Engineer: Which surface of the target does this antibody Fv cover?

Analyst: A helix and its neighbouring loops and strand on a putative pre-16S rRNA nuclease from Gammaproteobacteria. All structures and binding outcomes here are computed, not measured.

Engineer: Here is the target: MGCVLALDVGLRRTGVAVGHTLTGTAKPCTTLTADRGRLNWDQFDQLIKEWQPERVVIGDPQTDDPHLNKLINRIKSHIQQNHKLPIHGMDERLSSSAANAELADHGLNAAKKQALRDQVAACLILESYFHSLSD

And the starting Fv, numbered sequentially along each chain: VH: QVQLQQSGGGLVQPGGSMKIFCAASGFKFSEFDMDWVRQSPEKGLEWVAEIDPERFYGETYYAESVKGRFTITRDDSKSRMSLQMNSLRAEDTGIYYCSGSDRNSYYWGQGTTVTVSS VL: DIQLTQTPLSLPVSLGDQASISCRSSQSLENPNGSYYLHWYLQKPGQSPKLLIYKAYKRSSGVPDRFSGSGSGTDFTLKISSVEAEDLGVYFCSQDTTHMTFGGGTKLEIK

This is the structural model for those sequences.
Amino acid sequence: MGCVLALDVGLRRTGVAVGHTLTGTAKPCTTLTADRGRLNWDQFDQLIKEWQPERVVIGDPQTDDPHLNKLINRIKSHIQQNHKLPIHGMDERLSSSAANAELADHGLNAAKKQALRDQVAACLILESYFHSLSD
Amino acid sequence: QVQLQQSGGGLVQPGGSMKIFCAASGFKFSEFDMDWVRQSPEKGLEWVAEIDPERFYGETYYAESVKGRFTITRDDSKSRMSLQMNSLRAEDTGIYYCSGSDRNSYYWGQGTTVTVSS
Amino acid sequence: DIQLTQTPLSLPVSLGDQASISCRSSQSLENPNGSYYLHWYLQKPGQSPKLLIYKAYKRSSGVPDRFSGSGSGTDFTLKISSVEAEDLGVYFCSQDTTHMTFGGGTKLEIK
């Protein structure tokens, strides 16, 4: 019974959530800042070593932007080749909107709100994944 | 009128250096993913290097066979891309094409020949 | 790297014949949105590759209706419904789900 990480991949930031399949719960973990338009692989690899997840869930933005699709594909390839972990894609079109709504009334500054928003979006992706397992 | 006009190339000795260029017109160059692809009778079409559009910060990627020896750069203000090739080897000989892509647009230059020979 | 295997390597035809060229990838080419970045090119001697079909199914501007693309996952096909003299040359498939790779080519030639 293992840990699962979820990623909400963006141009500048990647929100990370952690959860367990047994409980079906997801919690905000961290936000990885992209360095010069790419994921910081050292920081990501350290998260994998820390949490030892059994799989990674990645949000699928359902976009026709080829450059974002290629970025997501490169991230998937890195995880599979360097950590040999299974990857599951989840439709994320609704989770960003829900994360915005969930944070709307908090008294956080703009930078801190944005970082937490990315993590909440990753939580929603991970919760959607857990729900898909019981269907 | 869309055009990728290539220049540079020619004969160079092994261990030498060369720079080749690609000048773009007729499209929004800064939004395009730009590539170098080479062609030889032995290996056919072979990807060499890629440089991302400006909004992806111009991140670069290289084929393993050229990593550390070749450098791709772009200048979006001049709509130009270049490939600096150092420590050239005989197996780098071929016709080099620049290529640009975004969504439904896929453009190719006319090719320029690079010959690495004693 | 994603390898693309084309068959046949050489395809002799008579003018007016139907031609079919296969491209198989070493892994699925499906993007997160379900699309495929699989493309078909024709290269004539002394020329750069010319795009025929992009995203597996879509004809490039100016490409005749006799060209069509099909397939999904790892298996893709280019069909020419009635070969004309101007169609002779070497056909390549390519993919760019990350960096570009190319098939080895299929030479379409007269019997």

Light-chain Asn31 hydrogen-bonds to target Asn73, and light-chain Thr98 rests against target Asn73 and Arg74. Any binding benefit from N31Y with T98V?

Analyst: None. The pair is a large predicted liability, with no reliable placement of the antibody. Both swaps replace small polar groups near Asn73, which may matter, but their effects can't be separated.

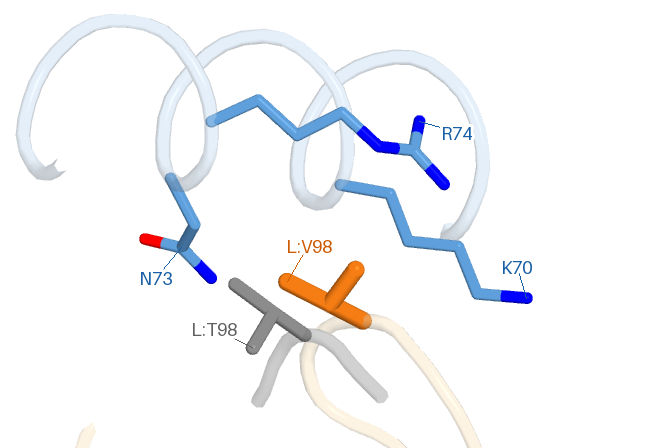
Light-chain T98V, old side chain gray and new orange, beside target Lys70, Asn73 and Arg74 in blue. These views use one predicted model apiece and draw its polar contacts as dashes; the description keeps to bonds found in a majority of the models.

Engineer: Heavy-chain Glu50 forms a salt bridge with target Arg74. Light-chain Tyr37 touches target Pro66 and hydrogen-bonds to Asn69. True or false: E50V with Y37F is predicted to bind less tightly than the start.

Analyst: True, much less. Phe37 lies against target Pro66, Asn69 and Lys70 without the hydrogen bond, and Val50 finds no lasting partner. Losing those polar links probably outweighs the added packing.

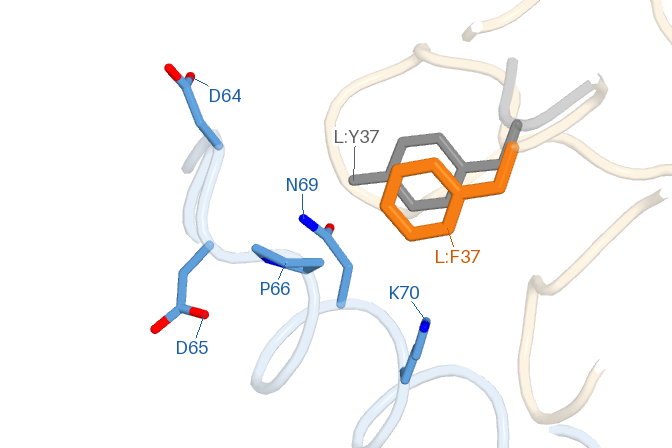
Light-chain Y37F near target Pro66, Asn69 and Lys70.

Engineer: Heavy-chain Phe56 contacts target Leu11, His67 and Leu68. Light-chain Asn33 touches target Gln62 and Thr63, hydrogen-bonding to the latter's backbone. Should I expect F56G with N33M to boost binding?

Analyst: No, expect a steep decline. The modelled complex is too uncertain to show why, though glycine removes a hydrophobic side chain and methionine lacks asparagine's hydrogen-bonding amide.

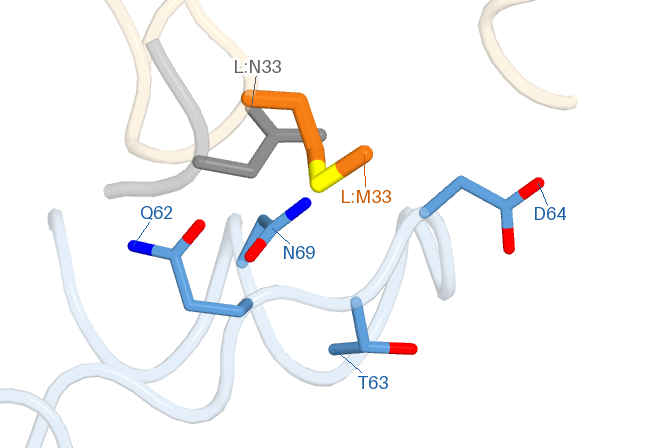
Light-chain N33M beside target Gln62 and Thr63.

Engineer: Heavy-chain Arg55 pairs with target Asp65. Light-chain Pro32 sits against target Asp60, Asn69 and Ile72, with a backbone hydrogen bond to Gln62. Give me a call on R55E with P32N: keep, cut, or indifferent?

Analyst: Cut; predicted binding worsens greatly, and no dependable arrangement emerges. Glutamate may repel Asp65, and polar asparagine may suit Ile72 poorly.

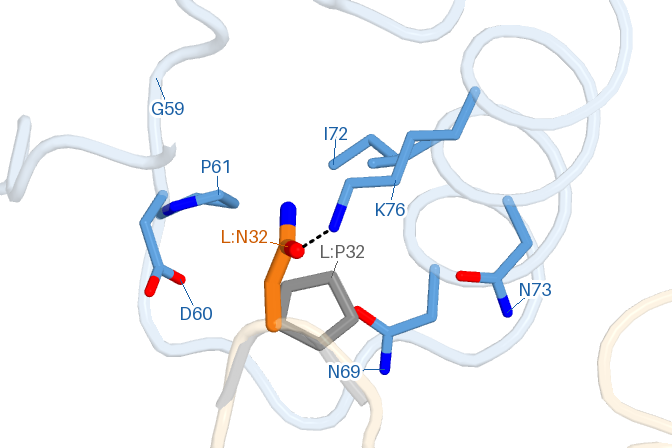
Light-chain P32N among target Asp60, Asn69 and Ile72.

Engineer: Heavy-chain Asp33 touches target His67 and forms a salt bridge with Lys70, while heavy-chain Phe56 meets target Leu11, His67 and Leu68. Any benefit from D33F with F56L?

Analyst: Yes, a large predicted benefit, so both carry forward. Phe33 covers target Pro66, His67 and Lys70, while Leu56 keeps only His67. Heavy-chain Glu31 and Arg55 gain hydrogen bonds to His67, and heavy-chain Asp52 pairs with target Arg74. The proline and histidine rings and lysine's hydrocarbon stem plausibly welcome an aromatic face, though neither swap can take sole credit.

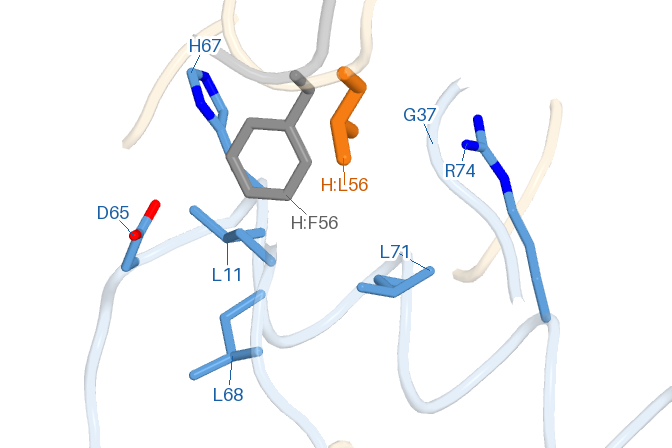
Heavy-chain F56L near target Leu11, His67 and Leu68.

Engineer: Light-chain Asn31 and Asn33 hydrogen-bond to target Asn73 and the Thr63 backbone, respectively. True or false: N31H with N33K binds less tightly than the best design so far.

Analyst: True, it is predicted to be weaker. His31 touches target Asn69, and Lys33 lies along Gln62 and Thr63. Both hydrogen bonds disappear, suggesting that contact alone doesn't replace them.

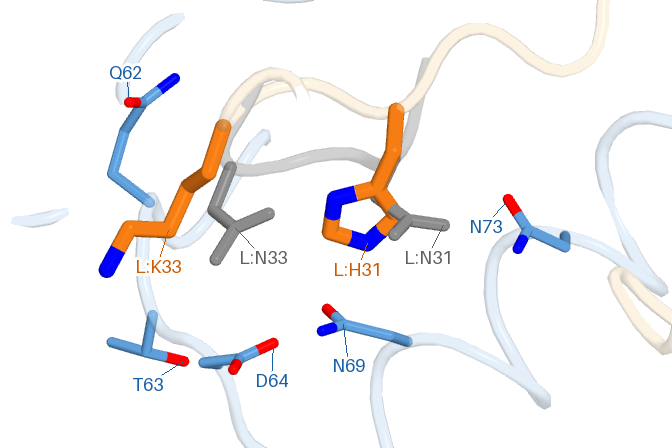
Light-chain N31H and N33K with target Gln62, Thr63, Asn69 and Asn73.

Engineer: Heavy-chain Phe33 covers target Pro66, His67 and Lys70, and light-chain Asn33 holds the target's Thr63 backbone. Should I expect a boost from heavy-chain F33S with light-chain N33T?

Analyst: No, expect a large decline. No trustworthy contacts can be read. Serine is probably too small to replace the ring, and threonine may not reach that backbone.

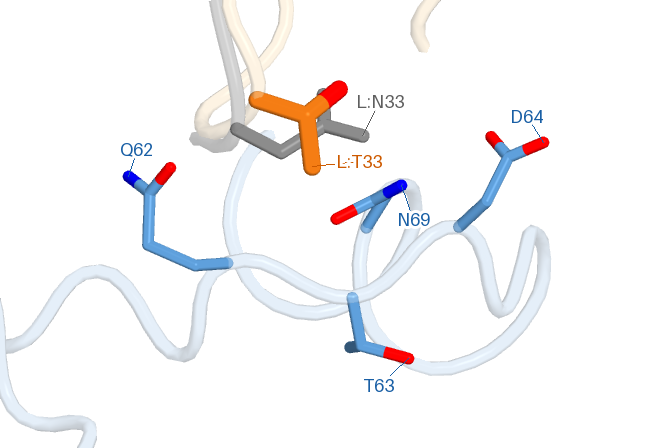
Light-chain N33T near target Gln62, Thr63 and Asp64.

Engineer: Light-chain Pro32 meets target Asp60, Asn69 and Ile72. Light-chain Tyr37 now touches target Pro66, Asn69 and Lys70, hydrogen-bonding to Asn69. Your call on P32A with Y37W?

Analyst: Indifferent; predicted binding is about flat, so neither is adopted. Ala32 retains target Asp60 and the backbone bond to Gln62. Trp37 keeps tyrosine's neighbours without its hydrogen bond. Target Lys70 trades its salt bridge from light-chain Asp96 to heavy-chain Glu50, so rearrangement may cushion the losses.

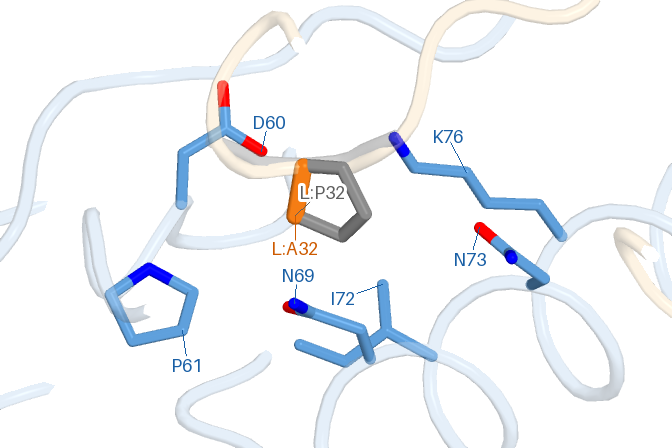
Light-chain P32A beside target Asp60, Asn69 and Ile72.

Engineer: Heavy-chain Tyr57 leans on target Arg36 and Gly37, and light-chain Tyr37 on target Pro66, Asn69 and Lys70. Any benefit from Y57L with Y37S?

Analyst: No predicted benefit, no real harm, and the tyrosines stay. Leu57 keeps Arg36, Ser37 has no consistent contact, and Lys70 again switches to heavy-chain Glu50. Neither ring appears essential here.

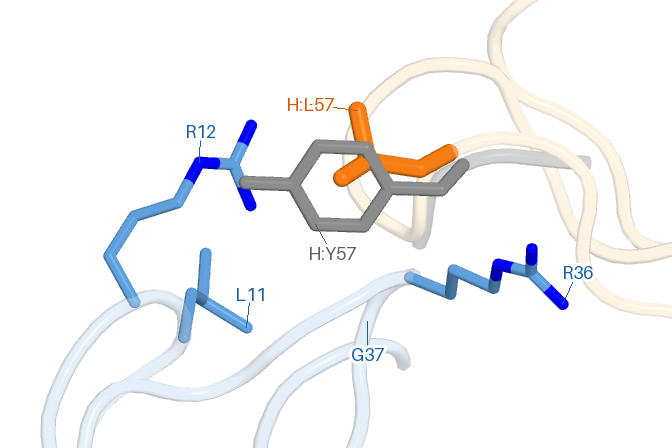
Heavy-chain Y57L beside target Arg36 and Gly37.

Engineer: Heavy-chain Asp102 only grazes target Pro66 and His67. Light-chain Pro32 still meets target Asp60, Gln62, Asn69 and Ile72. True or false: D102G with P32I binds less tightly than the best design so far.

Analyst: False; it is predicted to bind more tightly, and both swaps carry forward. Ile32 keeps target Asp60 and Ile72, trading Gln62 and Asn69 for the strand residues Ile58 and Gly89. Light-chain Glu30 gains a backbone hydrogen bond to target Lys76, and Gly102 just brushes Pro66. A better hydrophobic fit is plausible, but removing Asp102's charge or loosening its loop could also contribute.

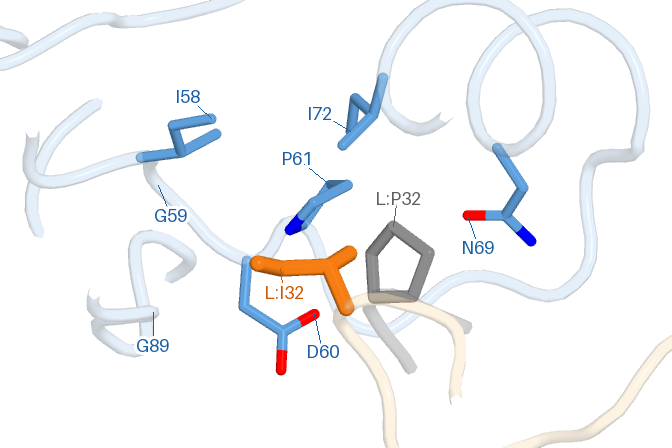
Light-chain P32I among target Ile58, Asp60, Ile72 and Gly89.

Engineer: Heavy-chain Tyr57 rests on target Arg36 and Gly37, while light-chain Asp96 now scarcely reaches target Lys70. Should I expect Y57F with D96N to boost binding?

Analyst: No, expect essentially no change, so neither is kept. Phe57 makes the same contacts, suggesting the hydroxyl is dispensable. Asn96 hydrogen-bonds to Lys70, with no evident net gain.

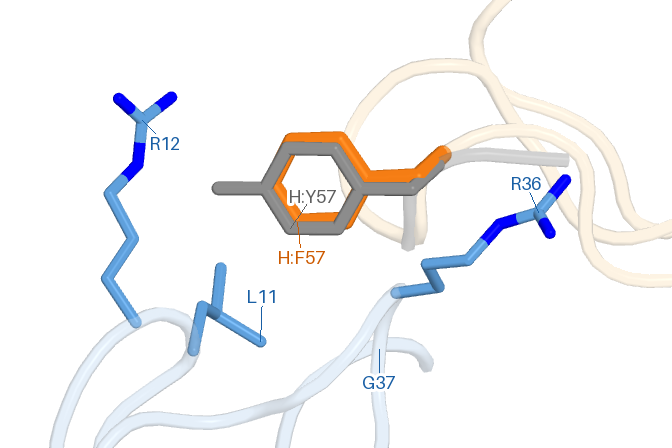
Heavy-chain Y57F near target Arg12, Arg36 and Gly37.

Engineer: Light-chain Ile32 nestles among target Ile58, Asp60, Ile72 and Gly89, and light-chain Asp96 skims target Lys70. Keep, cut, or indifferent on I32Y with D96W?

Analyst: Cut; modelled binding worsens. Tyr32 adds target Lys76 to those neighbours, and Trp96 meets Pro66 and Lys70, but light-chain Glu30 loses its backbone bond to Lys76. The bulky rings may crowd the interface even as they touch more of it.

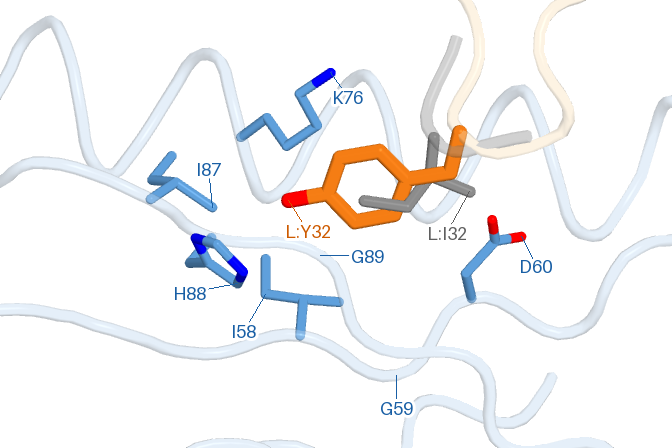
Light-chain I32Y with target Ile58, Asp60, Lys76 and Gly89.

Engineer: Heavy-chain Phe33 spans target Pro66, His67 and Lys70, and light-chain Tyr37 hydrogen-bonds to target Asn69. Any benefit from F33H with Y37F?

Analyst: None. It's a large predicted liability. Phe37 touches Asn69 without bonding. His33 hydrogen-bonds to His67 and keeps Lys70 but loses Pro66. The salt bridges from heavy-chain Asp52 and Arg55 to target Arg74 and Asp65 also vanish. I suspect the histidine, since some earlier designs tolerate losing Tyr37.

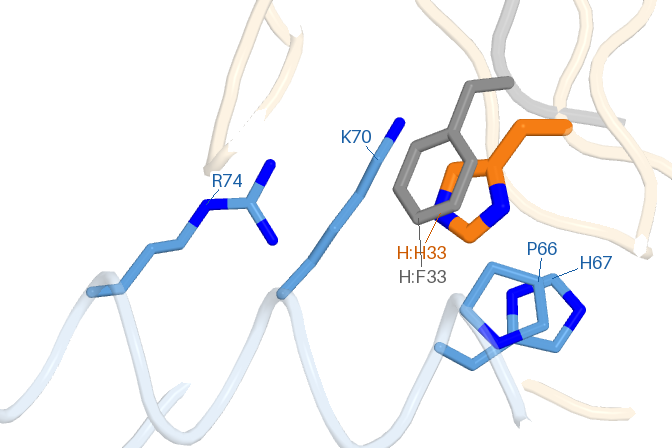
Heavy-chain F33H beside target Pro66, His67 and Lys70.

Engineer: Heavy-chain Glu31 has a backbone hydrogen bond to target His67, within the patch under heavy-chain Phe33. True or false: E31Q with F33H binds less tightly than the best design so far.

Analyst: True, far less tightly in the prediction. Gln31 hardly reaches His67. His33 bonds to it but loses Pro66 and Lys70, and the same salt bridges disappear. The repeated pattern suggests this smaller, more polar ring is a poor substitute, although F33H never appears alone.

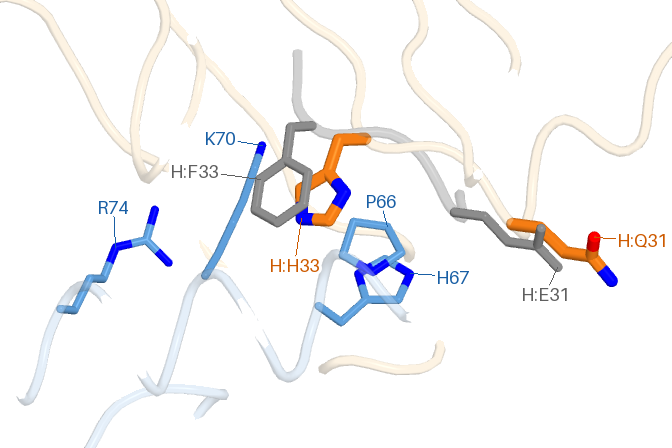
Heavy-chain E31Q and F33H near target Pro66, His67, Lys70 and Arg74.

Engineer: Which design comes out best overall?

Analyst: The one with heavy-chain D33F, F56L and D102G plus light-chain P32I, predicted to bind far better than the start: VH: QVQLQQSGGGLVQPGGSMKIFCAASGFKFSEFFMDWVRQSPEKGLEWVAEIDPERLYGETYYAESVKGRFTITRDDSKSRMSLQMNSLRAEDTGIYYCSGSGRNSYYWGQGTTVTVSS VL: DIQLTQTPLSLPVSLGDQASISCRSSQSLENINGSYYLHWYLQKPGQSPKLLIYKAYKRSSGVPDRFSGSGSGTDFTLKISSVEAEDLGVYFCSQDTTHMTFGGGTKLEIK

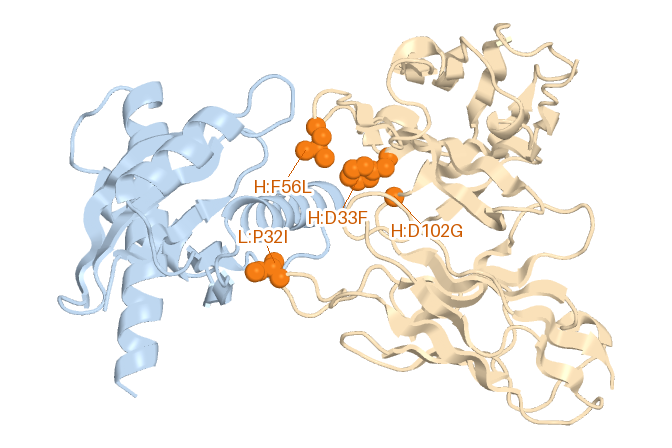
The whole final complex, target pale blue and binder pale orange, with side chains that differ from the start as orange spheres.

Engineer: So what does this target want from a binder?

Analyst: The predictions favor nonpolar contacts at two places: phenylalanine at heavy-chain 33 over target Pro66, His67 and Lys70, and isoleucine at light-chain 32 against target Ile58 and Ile72. They arrive alongside heavy-chain Leu56 and Gly102, respectively, so the credit is shared.

Around them, the favored design matches charges: heavy-chain Glu50 and Asp52 with target Arg74, heavy-chain Glu59 with target Arg38, and heavy-chain Arg55 and Arg103 with target Asp65 and Asp64. Small amides at light-chain 31 and 33 supply hydrogen bonds to target Asn73 and Thr63. Heavy-chain 57 looks tolerant, as does light-chain 37 in some pairings.

Judging from paired swaps, the predictions argue against small or polar residues at heavy-chain 33, losing the charge pairs at heavy-chain 50 and 55, replacing those light-chain asparagines, and placing bulky aromatics at light-chain 32 and 96 together.